# A Nanobody on the Chaperone SycN: Reading an Interface Change by Change

The target is the type III secretion chaperone SycN from Hyphomicrobiales; the sequence shown may be one domain of it.

Target sequence: MAEFAAGAQMVVDAFAASLGLPSKPARDGSYSFAFRQSGVLTLTPGSDGRALISLARKPARPDRTAELKALAAARRDPTTNRFLHAGLATDGSLVFTIGLEAGAFDVPTLDACFHQLVAVHASVA

Starting nanobody, numbered straight along the chain: QVQLVESGGALVQPGGSLRLSCAASGFTSSLQTARWYRQAPGKEREWVAGMSVKYNVESYEDSVKGRFTISRDDARNTVYLQMNSLKPEDTAVYYCNVLQGGDYWGQGTQVTVSS

Modelled complex:
């Protein structure tokens, strides 16, 4: 199983503190942060210093229009050259995910990604 | 210097409500984050709720979701914890925590829920 290296764990701790949350890894090495309104943000360790940052929101009711907009929203950000992935979880949540390359795991990058994920969720709602 | 002072703790009956306050002084800018922790007798301190102005988010520990609400009054530099539908399990000393230019803690305020 992948795990965040000690330096990356320090980045997660600092990011969680900026969100007003404690940081505690799950058994699989990921970190999840549940918000009242914004959904569940997940940081998942990958191999070779890579990581995923995902934001999941569960709609009050199934919304086919939002699901179709979510699929259409998947694209490469020309500014960062990172791809925004879209998915539908088994519980009906819409999930957007950004992959982070080795060396990109720092608080400013997580901040920018979180804002992007919040914005894309708002755009399909 | 930097100081956090909690207030509002009391003895209440189950089902009652309380509003805790955390007054901040000595910070050079308004609070951007705040967290509430609690510690019951014989237990470790546990996180209860948190907020961030920057990200416009708030979060709650599972056992208090729907009952507790964290909020901020920027003009007074004060953070609140509104606690409704209180249960005996909520009995604890409640602490305000701010991580802003340092890791700061208040002295705590006692909440006791008992019939």
């Amino acid at each position: 199983m992948a795990e965040f290296a000690a330096g990356a764990q320090m980045v997660v701790d600092a990011f969680a503190a900026s969100l007003g949350l404690p940081s505690k890894p799950a058994r699989d090495g990921s970190y999840s942060f549940a918000f009242r309104q914004s959904g569940v943000l997940t940081l998942t360790p990958g191999s070779d210093g890579r990581a995923l940052i995902s934001l999941a929101r569960k709609p009050a009711r199934p919304d086919r229009t939002a699901e179709l907009k979510a699929l259409a929203a998947a694209r490469r950000d020309p500014t960062t050259n990172r791809f925004l992935h879209a998915g539908l979880a088994t519980d009906g949540s819409l999930v957007f995910t950004i992959g982070l390359e080795a060396g990109a795991f720092d608080v400013p990058t997580l901040d920018a990604c979180f804002h992007q994920l919040v914005a894309v969720h708002a755009s399909v709602a | 210097q930097v100081q956090l002072v909690e207030s509002g703790g009391a003895l209440v009956q189950p089902g009652g409500s309380l509003r805790l306050s955390c007054a901040a002084s000595g910070f050079t800018s308004s609070l951007q984050t705040a967290r509430w922790y609690r510690q019951a007798p014989g237990k470790e301190r546990e996180w209860v709720a948190g907020m961030s102005v920057k990200y416009n988010v708030e979060s709650y520990e599972d056992s208090v979701k729907g009952r507790f609400t964290i909020s901020r009054d920027d003009a007074r530099n004060t953070v609140y914890l509104q606690m409704n539908s209180l249960k005996p399990e909520d009995t604890a000393v409640y602490y305000c925590n701010v991580l802003q230019g340092g890791d700061y803690w208040g002295q705590g305020t006692q909440v006791t829920v008992s019939s």

Nothing here has been tested at the bench: the structures and the effects on binding all come from computer models.

## The CDR2 tyrosine and its neighbours

Summarise the binding consequence of making Y55T and S59N together. Both positions are in the binder's CDR2. In the starting model, Y55 lies against the target's F15, S18, L19, D111, F114 and H115 and hydrogen-bonds to D111. S59 packs on L21 and hydrogen-bonds to the backbone of A34.

Much reduced binding is predicted, so the start remains the parent sequence. The model cannot place this candidate with confidence, so it shows no reliable new contacts. Threonine has no aromatic ring to cover that broad patch, which probably matters, though S59N may share the blame.

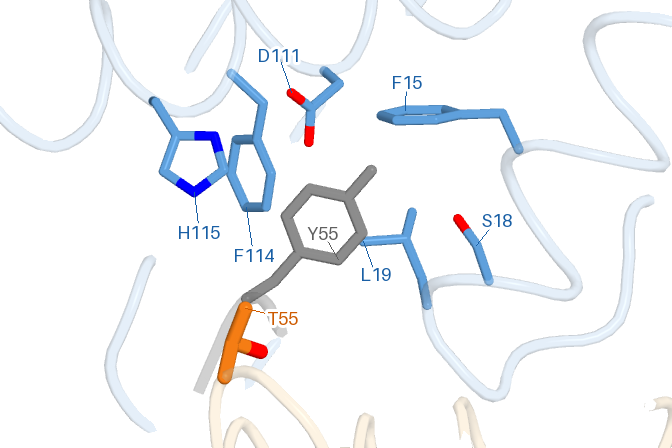
Y55T laid onto the earlier design's pose, with the old side chain in gray, the new one in orange and the target's F15, S18, L19, D111, F114 and H115 in blue. Only one of the repeated predictions is pictured each time, with dashes for its possible hydrogen bonds; only those that persist from model to model count as bonds in the text.

Say whether S52R plus L99F hurts or helps binding to the target. S52, in CDR2, hydrogen-bonds to the backbone of the target's S18 and packs on L19. L99, in CDR3, packs on A17.

It hurts, according to the prediction, and the parent sequence is unchanged. Yet the modelled contacts look richer. R52 keeps the S18 bond and adds a salt bridge with D111, while F99 reaches A14, A17 and S18. Elsewhere, W47 loses L21, and Y55 loses F15 and S18. Since the binder's K54 already pairs with D111, a second positive charge there may add little.

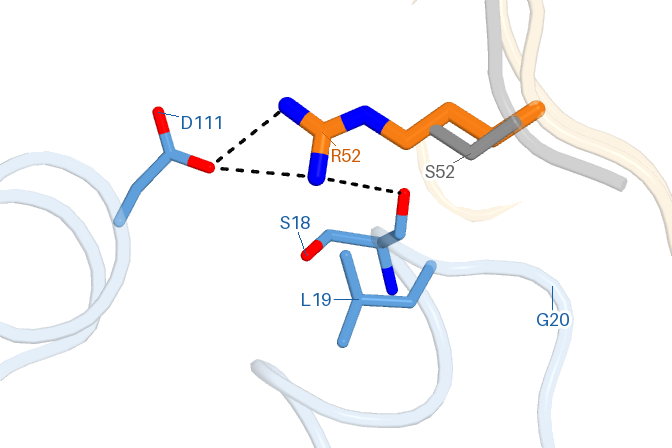
S52R beside the target's S18, L19, G20 and D111.

So if I introduce Y55F and S59R, does binding go down? Y55 is again the tyrosine spread over F15, L19, F114 and H115 and bonded to D111; S59 is again the small serine near L21 and A34.

Yes, it is expected to drop, and the parent sequence stands. No dependable pose comes out of the model. Phenylalanine keeps the ring but has no hydroxyl, so it cannot hydrogen-bond to D111 through its side chain. That loss is a plausible part of the problem, but the large, charged R59 arrives with it.

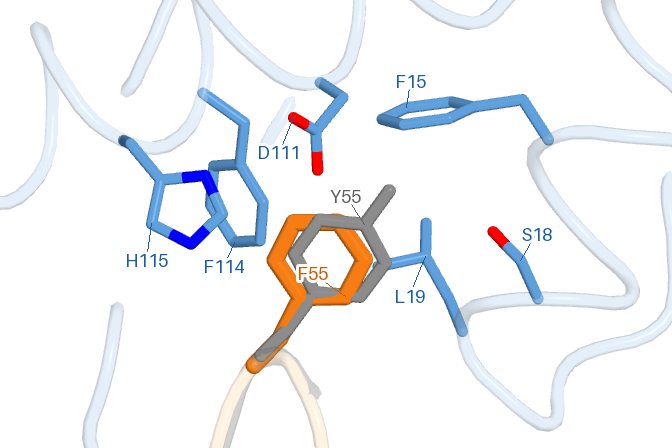
Y55F laid onto the earlier design's pose, with the target's F15, S18, L19, D111, F114 and H115.

## The centre, around binder positions 35 and 50

Does the combination of R35H, G50W and L99R impair binding? R35, in CDR1, packs on the target's G20 and hydrogen-bonds to the backbone of L21. G50, at the start of CDR2, only grazes G20. L99 packs on A17.

Yes, binding is predicted to be badly impaired; the parent sequence stays as it was. The model finds no trustworthy arrangement for the complex. Tryptophan puts a very large side chain where there was none, close to the target, so crowding is a reasonable suspicion. The other two changes cannot be cleared.

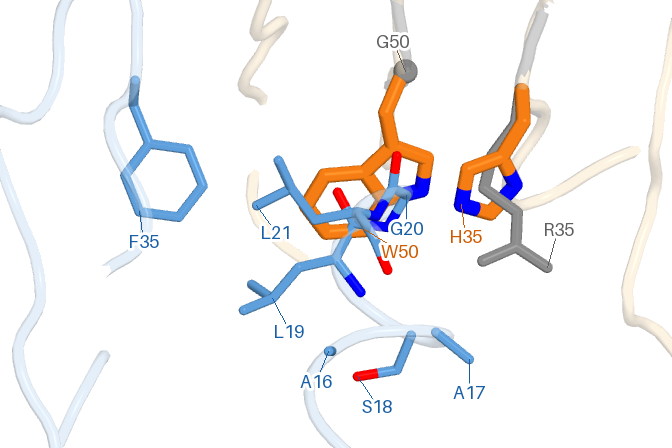
R35H and G50W laid onto the earlier design's pose, near the target's A16, A17, S18, L19, G20, L21 and F35.

Is the candidate with R35M, G50R and S59T predicted to strengthen or weaken binding? It gives up the arginine that holds G20 and L21, fills the glycine position beside G20, and alters the serine that meets L21 and A34.

It is predicted to weaken it severely, and the parent sequence is kept. Again the modelled pose is too uncertain to read. Methionine is uncharged and a poor hydrogen-bonder, so it is unlikely to replace R35's bond to L21. With three changes made at once, that is only one possible cause.

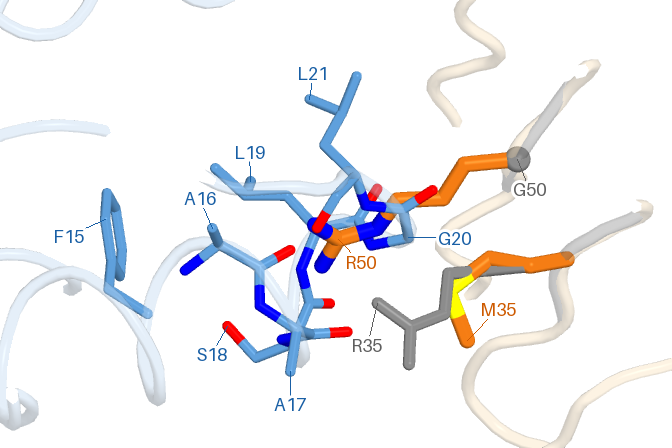
G50R and R35M laid onto the earlier design's pose, near the target's F15, A16, A17, S18, L19, G20 and L21.

Summarise the binding consequence of G50P, made alone. The glycine has no side chain and makes only slight contact with the target's G20.

A large loss of binding is predicted, and here it belongs to one change. The parent sequence carries on. The model cannot settle on a binding pose. Proline is rigid as well as bulkier than glycine, so this stretch of CDR2 may need glycine's freedom, its small size, or both.

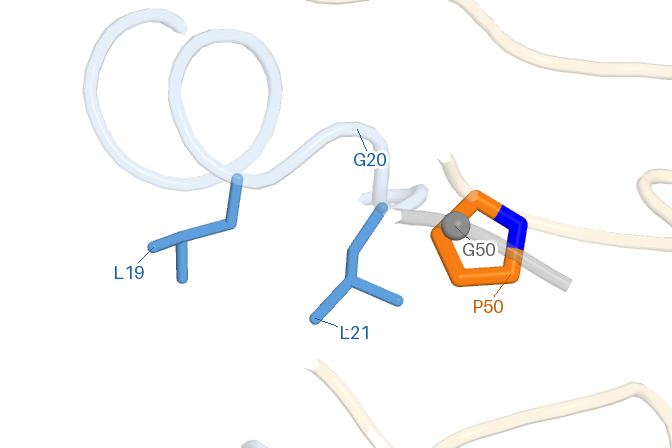
G50P near the target's L19, G20 and L21.

## CDR1 meets CDR2 around the target's S18

Say whether T33K, G50D and S52A together hurt or help the binder. T33, in CDR1, packs on the target's S18. G50 sits by G20, and S52 holds the backbone of S18 while resting on L19.

They hurt, and heavily, in the model's estimate; the parent sequence is retained. No clear pose emerges. Alanine has no polar group with which to keep S52's hydrogen bond, a likely cost. K33 and D50 also bring new charges, so the damage cannot be divided among the three.

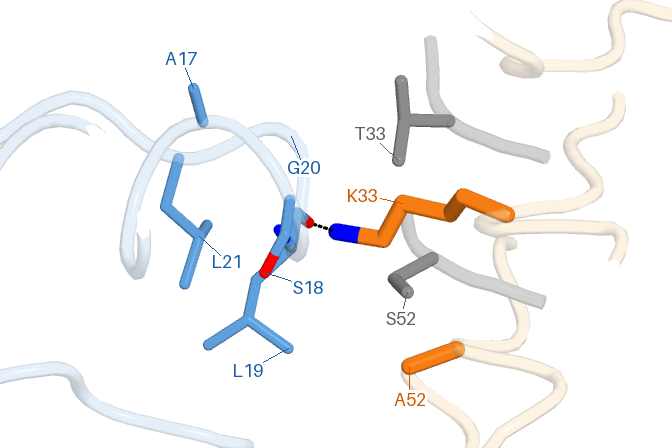
T33K and S52A near the target's A17, S18, L19, G20 and L21.

So if I introduce S52A with S59I, does binding go down? This candidate replaces two CDR2 serines that both hydrogen-bond to the target's backbone, S52 at S18 and S59 at A34.

Yes, a steep drop is predicted, so the parent sequence is still the start. The complex cannot be modelled with any assurance. Alanine and isoleucine are both nonpolar, so neither side chain can make the hydrogen bond its serine made. That fits the result, although the pair doesn't show which loss weighs more.

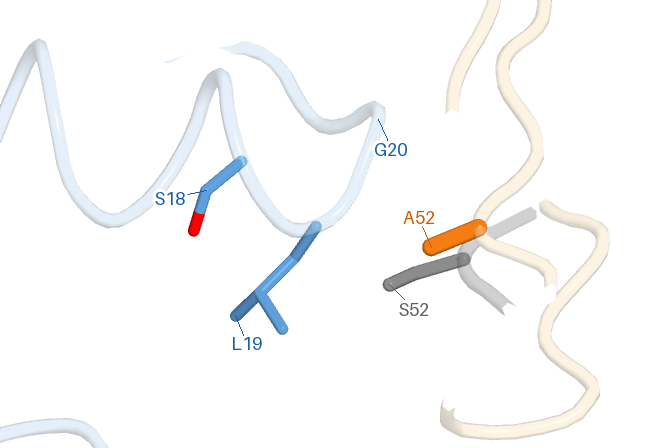
S52A near the target's S18, L19 and G20.

## The far end of CDR2, facing F35, R36 and D111

Does changing Y55Q, V57Y and E58K impair binding? Y55 covers the patch around L19, F114 and H115 and bonds to D111. V57 packs on the target's F35 and F114. E58 packs on R36, forms a salt bridge with it, and shares a backbone-to-backbone hydrogen bond with it.

Yes, severe impairment is predicted, and the parent sequence does not move. The model offers no firm pose. K58 would set a positive charge against the positively charged R36, a likely source of repulsion. Q55 also lacks the aromatic ring, so more than one change may be at fault.

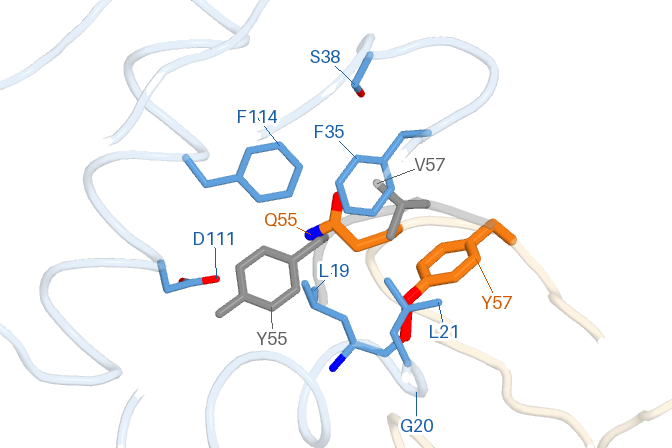
Y55Q and V57Y near the target's L19, G20, L21, F35, S38, D111 and F114.

Is the candidate carrying G50D, V57G and E58Y predicted to strengthen or weaken binding? It alters the glycine by G20, the valine between F35 and F114, and the glutamate paired with R36.

Predicted to weaken it, by a wide margin; the parent sequence is left alone. No pose can be relied on. Tyrosine has no negative charge to pair with R36, and glycine has no side chain to pack on F35 and F114. Either could contribute, as could D50.

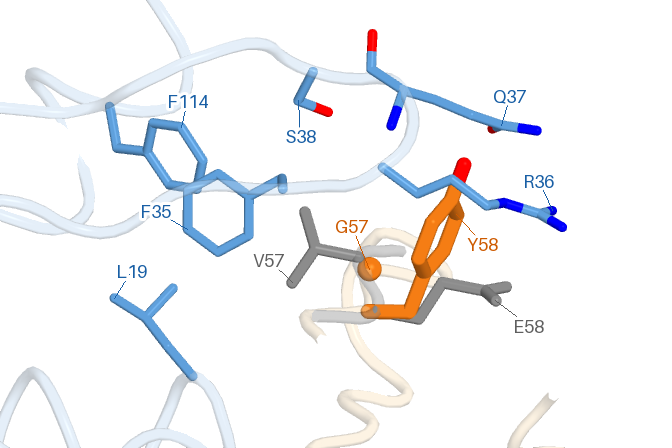
E58Y and V57G laid onto the earlier design's pose, near the target's L19, F35, R36, Q37, S38 and F114.

## Back to positions 35 and 50

Summarise the binding consequence of R35S with G50S. R35 reaches G20 and the backbone of L21, while G50 lies close to G20.

Strongly reduced binding is predicted, leaving the parent sequence in place. The modelled complex is too unsure to give contacts. Serine is polar but much shorter than arginine, so it may not span the distance to L21. Even the small S50 comes with a poor result, though R35S prevents a clean reading.

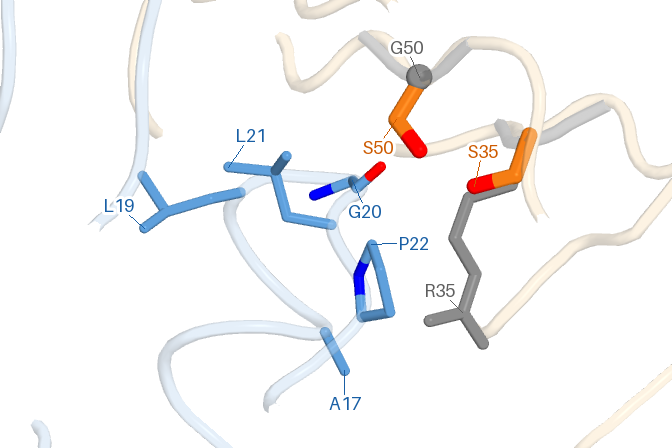
R35S and G50S laid onto the earlier design's pose, near the target's A17, L19, G20, L21 and P22.

Say whether G50Y, by itself, hurts or helps. The old glycine barely meets the target's G20.

It hurts a great deal, by prediction, and the parent sequence holds. The model fails to give a convincing pose. A large aromatic side chain probably has no room so close to the target.

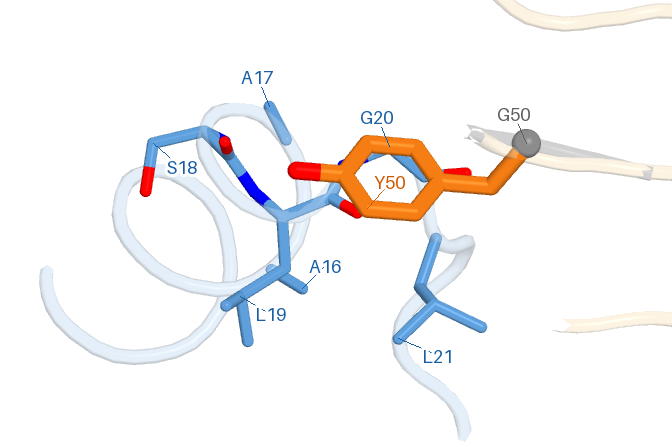
G50Y laid onto the earlier design's pose, near the target's A16, A17, S18, L19, G20 and L21.

## Positions 51, 52 and 58 along CDR2

So if I introduce S52T alone, does binding go down? The serine hydrogen-bonds to the backbone of S18 and packs on L19, and threonine carries the same hydroxyl group.

Yes, a large drop is predicted, and the parent sequence remains the start. The model cannot fix a pose. Threonine's extra methyl group branches close to the backbone, and that may disturb the loop or the fit; the contacts themselves cannot confirm it.

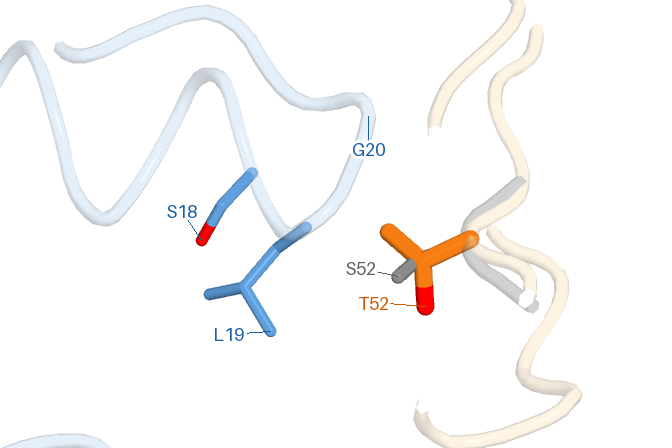
S52T laid onto the earlier design's pose, near the target's S18, L19 and G20.

Does M51F with E58D impair binding? M51 only brushes the target's L19 and G20. E58 has its salt bridge, packing and backbone hydrogen bond at R36.

No, binding is predicted to improve, and F51 and D58 both enter the parent sequence. F51 touches no more than M51 did, and D58 shows no steady target contact in this pose. T33 gains a hydrogen bond to the backbone of A17, and R35 now packs on A17 and L21. Y55 loses its packing on F15 and D111, and V57 loses F35. This mixed exchange does not explain the gain, nor say which change earns it.

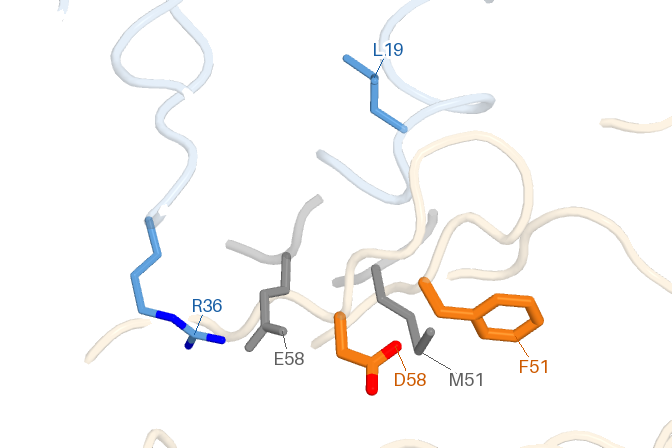
E58D and M51F near the target's L19 and R36.

Is the candidate with F51W, S52N and S59T predicted to strengthen or weaken binding? In the new parent sequence, F51 still just brushes L19 and G20, S52 keeps its hold on S18 and L19, and S59 has only a light touch on L21.

Predicted to weaken it greatly, so F51 and D58 stay without these additions. There is no sound pose to examine. Tryptophan is bulkier than phenylalanine and may crowd the loop, but the three changes cannot be separated.

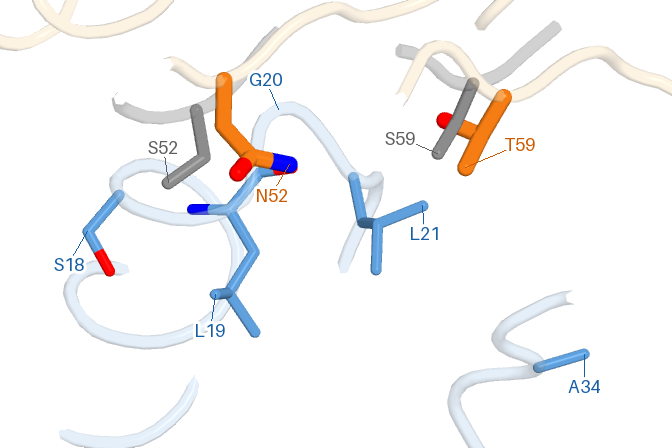
S52N and S59T near the target's S18, L19, G20, L21 and A34.

## CDR1, away from the contact surface

Summarise the binding consequence of S29V. S29 lies in CDR1 and has no steady contact with the target.

Greatly enhanced binding is predicted, and V29 joins the parent sequence. V29 does not touch the target either. Y55 packs on F15 and D111 again, and V57 on F35, while T33 loses its bond to A17 and R35 its packing there. As the change stands alone, the credit is its own, but the effect must be indirect, perhaps through the nonpolar side chain steadying the loop.

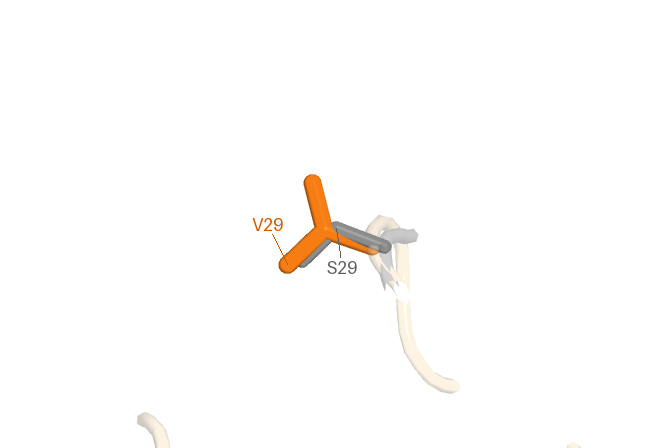
S29V, with the old binder laid onto the new pose and no target residue close enough to be drawn.

## CDR1 and CDR2 changed together

Say whether S30P, S52N and Y55H hurt or help in combination. S30, in CDR1, makes no steady target contact. S52 holds S18 and L19, and Y55 has its full patch plus the bond to D111.

They hurt badly, the model predicts, so the parent sequence keeps S30, S52 and Y55. No confident contacts can be drawn from the result. Proline is rigid and might distort CDR1, but this candidate alone cannot separate that from the two CDR2 changes.

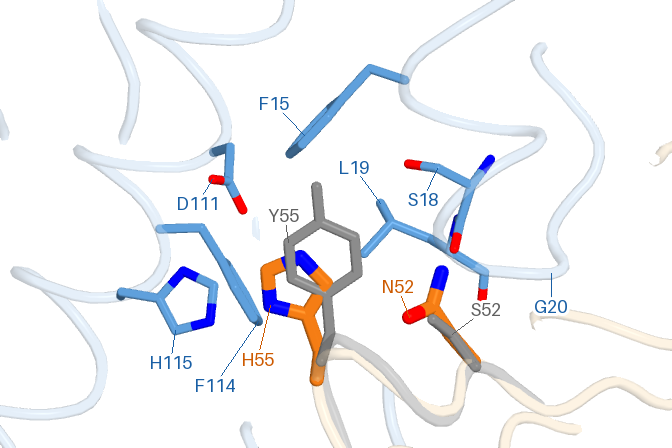
Y55H and S52N laid onto the earlier design's pose, near the target's F15, S18, L19, G20, D111, F114 and H115.

So if I introduce A34L, S52N and Y55H, does binding go down? The CDR2 pair is the same, but S30 stays and the CDR1 change is now at A34, which has no steady target contact.

No, it is predicted to go up, and all three changes are carried forward. N52 keeps the hydrogen bond to the backbone of S18 and the packing on L19. H55 keeps D111, L19, F114 and H115 but gives up F15 and S18. T33 gains a bond to the backbone of S18, while S59 loses its bond to A34. Histidine is aromatic and can hydrogen-bond, which may be why it serves here. L34 touches nothing on the target, and its share of the gain is unknown.

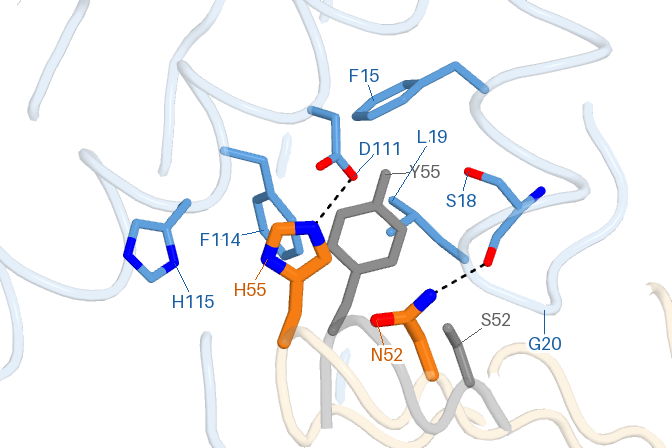
Y55H and S52N near the target's F15, S18, L19, G20, D111, F114 and H115.

## The finished interface

The best predicted design carries S29V, A34L, M51F, S52N, Y55H and E58D, and is modelled as far stronger than the start.

Final sequence: QVQLVESGGALVQPGGSLRLSCAASGFTVSLQTLRWYRQAPGKEREWVAGFNVKHNVDSYEDSVKGRFTISRDDARNTVYLQMNSLKPEDTAVYYCNVLQGGDYWGQGTQVTVSS

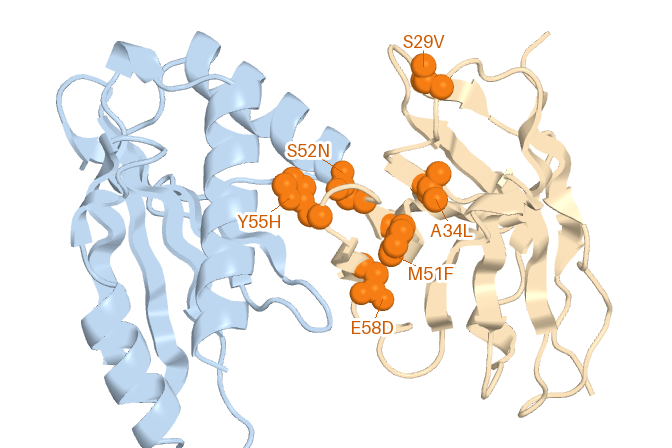
The whole final complex, target in pale blue and binder in pale orange, with the side chains that differ from the start as orange spheres.

## What this target wants from a binder

The predictions favor a CDR2-centred interface. At binder position 55, they favor an aromatic side chain that can also hydrogen-bond to D111: tyrosine and histidine both appear in strong designs, while threonine, phenylalanine and glutamine appear only in weaker ones, always with other changes. At 52, a compact polar residue that holds the backbone of S18 suits best. Serine works, and asparagine works in the right company; threonine alone does not.

Keep position 50 as glycine. Proline and tyrosine each fail there alone, and every other replacement sits in a failed combination. Keep R35 too, since no substitute does well, though each was tried alongside a change at 50. At 58, a negative charge suits R36: aspartate is accepted, and the final model shows it in a salt bridge there, whereas lysine and tyrosine come only with losses. K54 opposite D111, V57 against F35 and F114, and W47 over G20, L21 and P22 complete the final contacts.

Avoid bulk near G20, and don't count contacts as proof: S52R with L99F gains several and is still predicted to be worse. Finally, look beyond the contact surface, because S29V, which touches nothing on the target, brings a large predicted gain.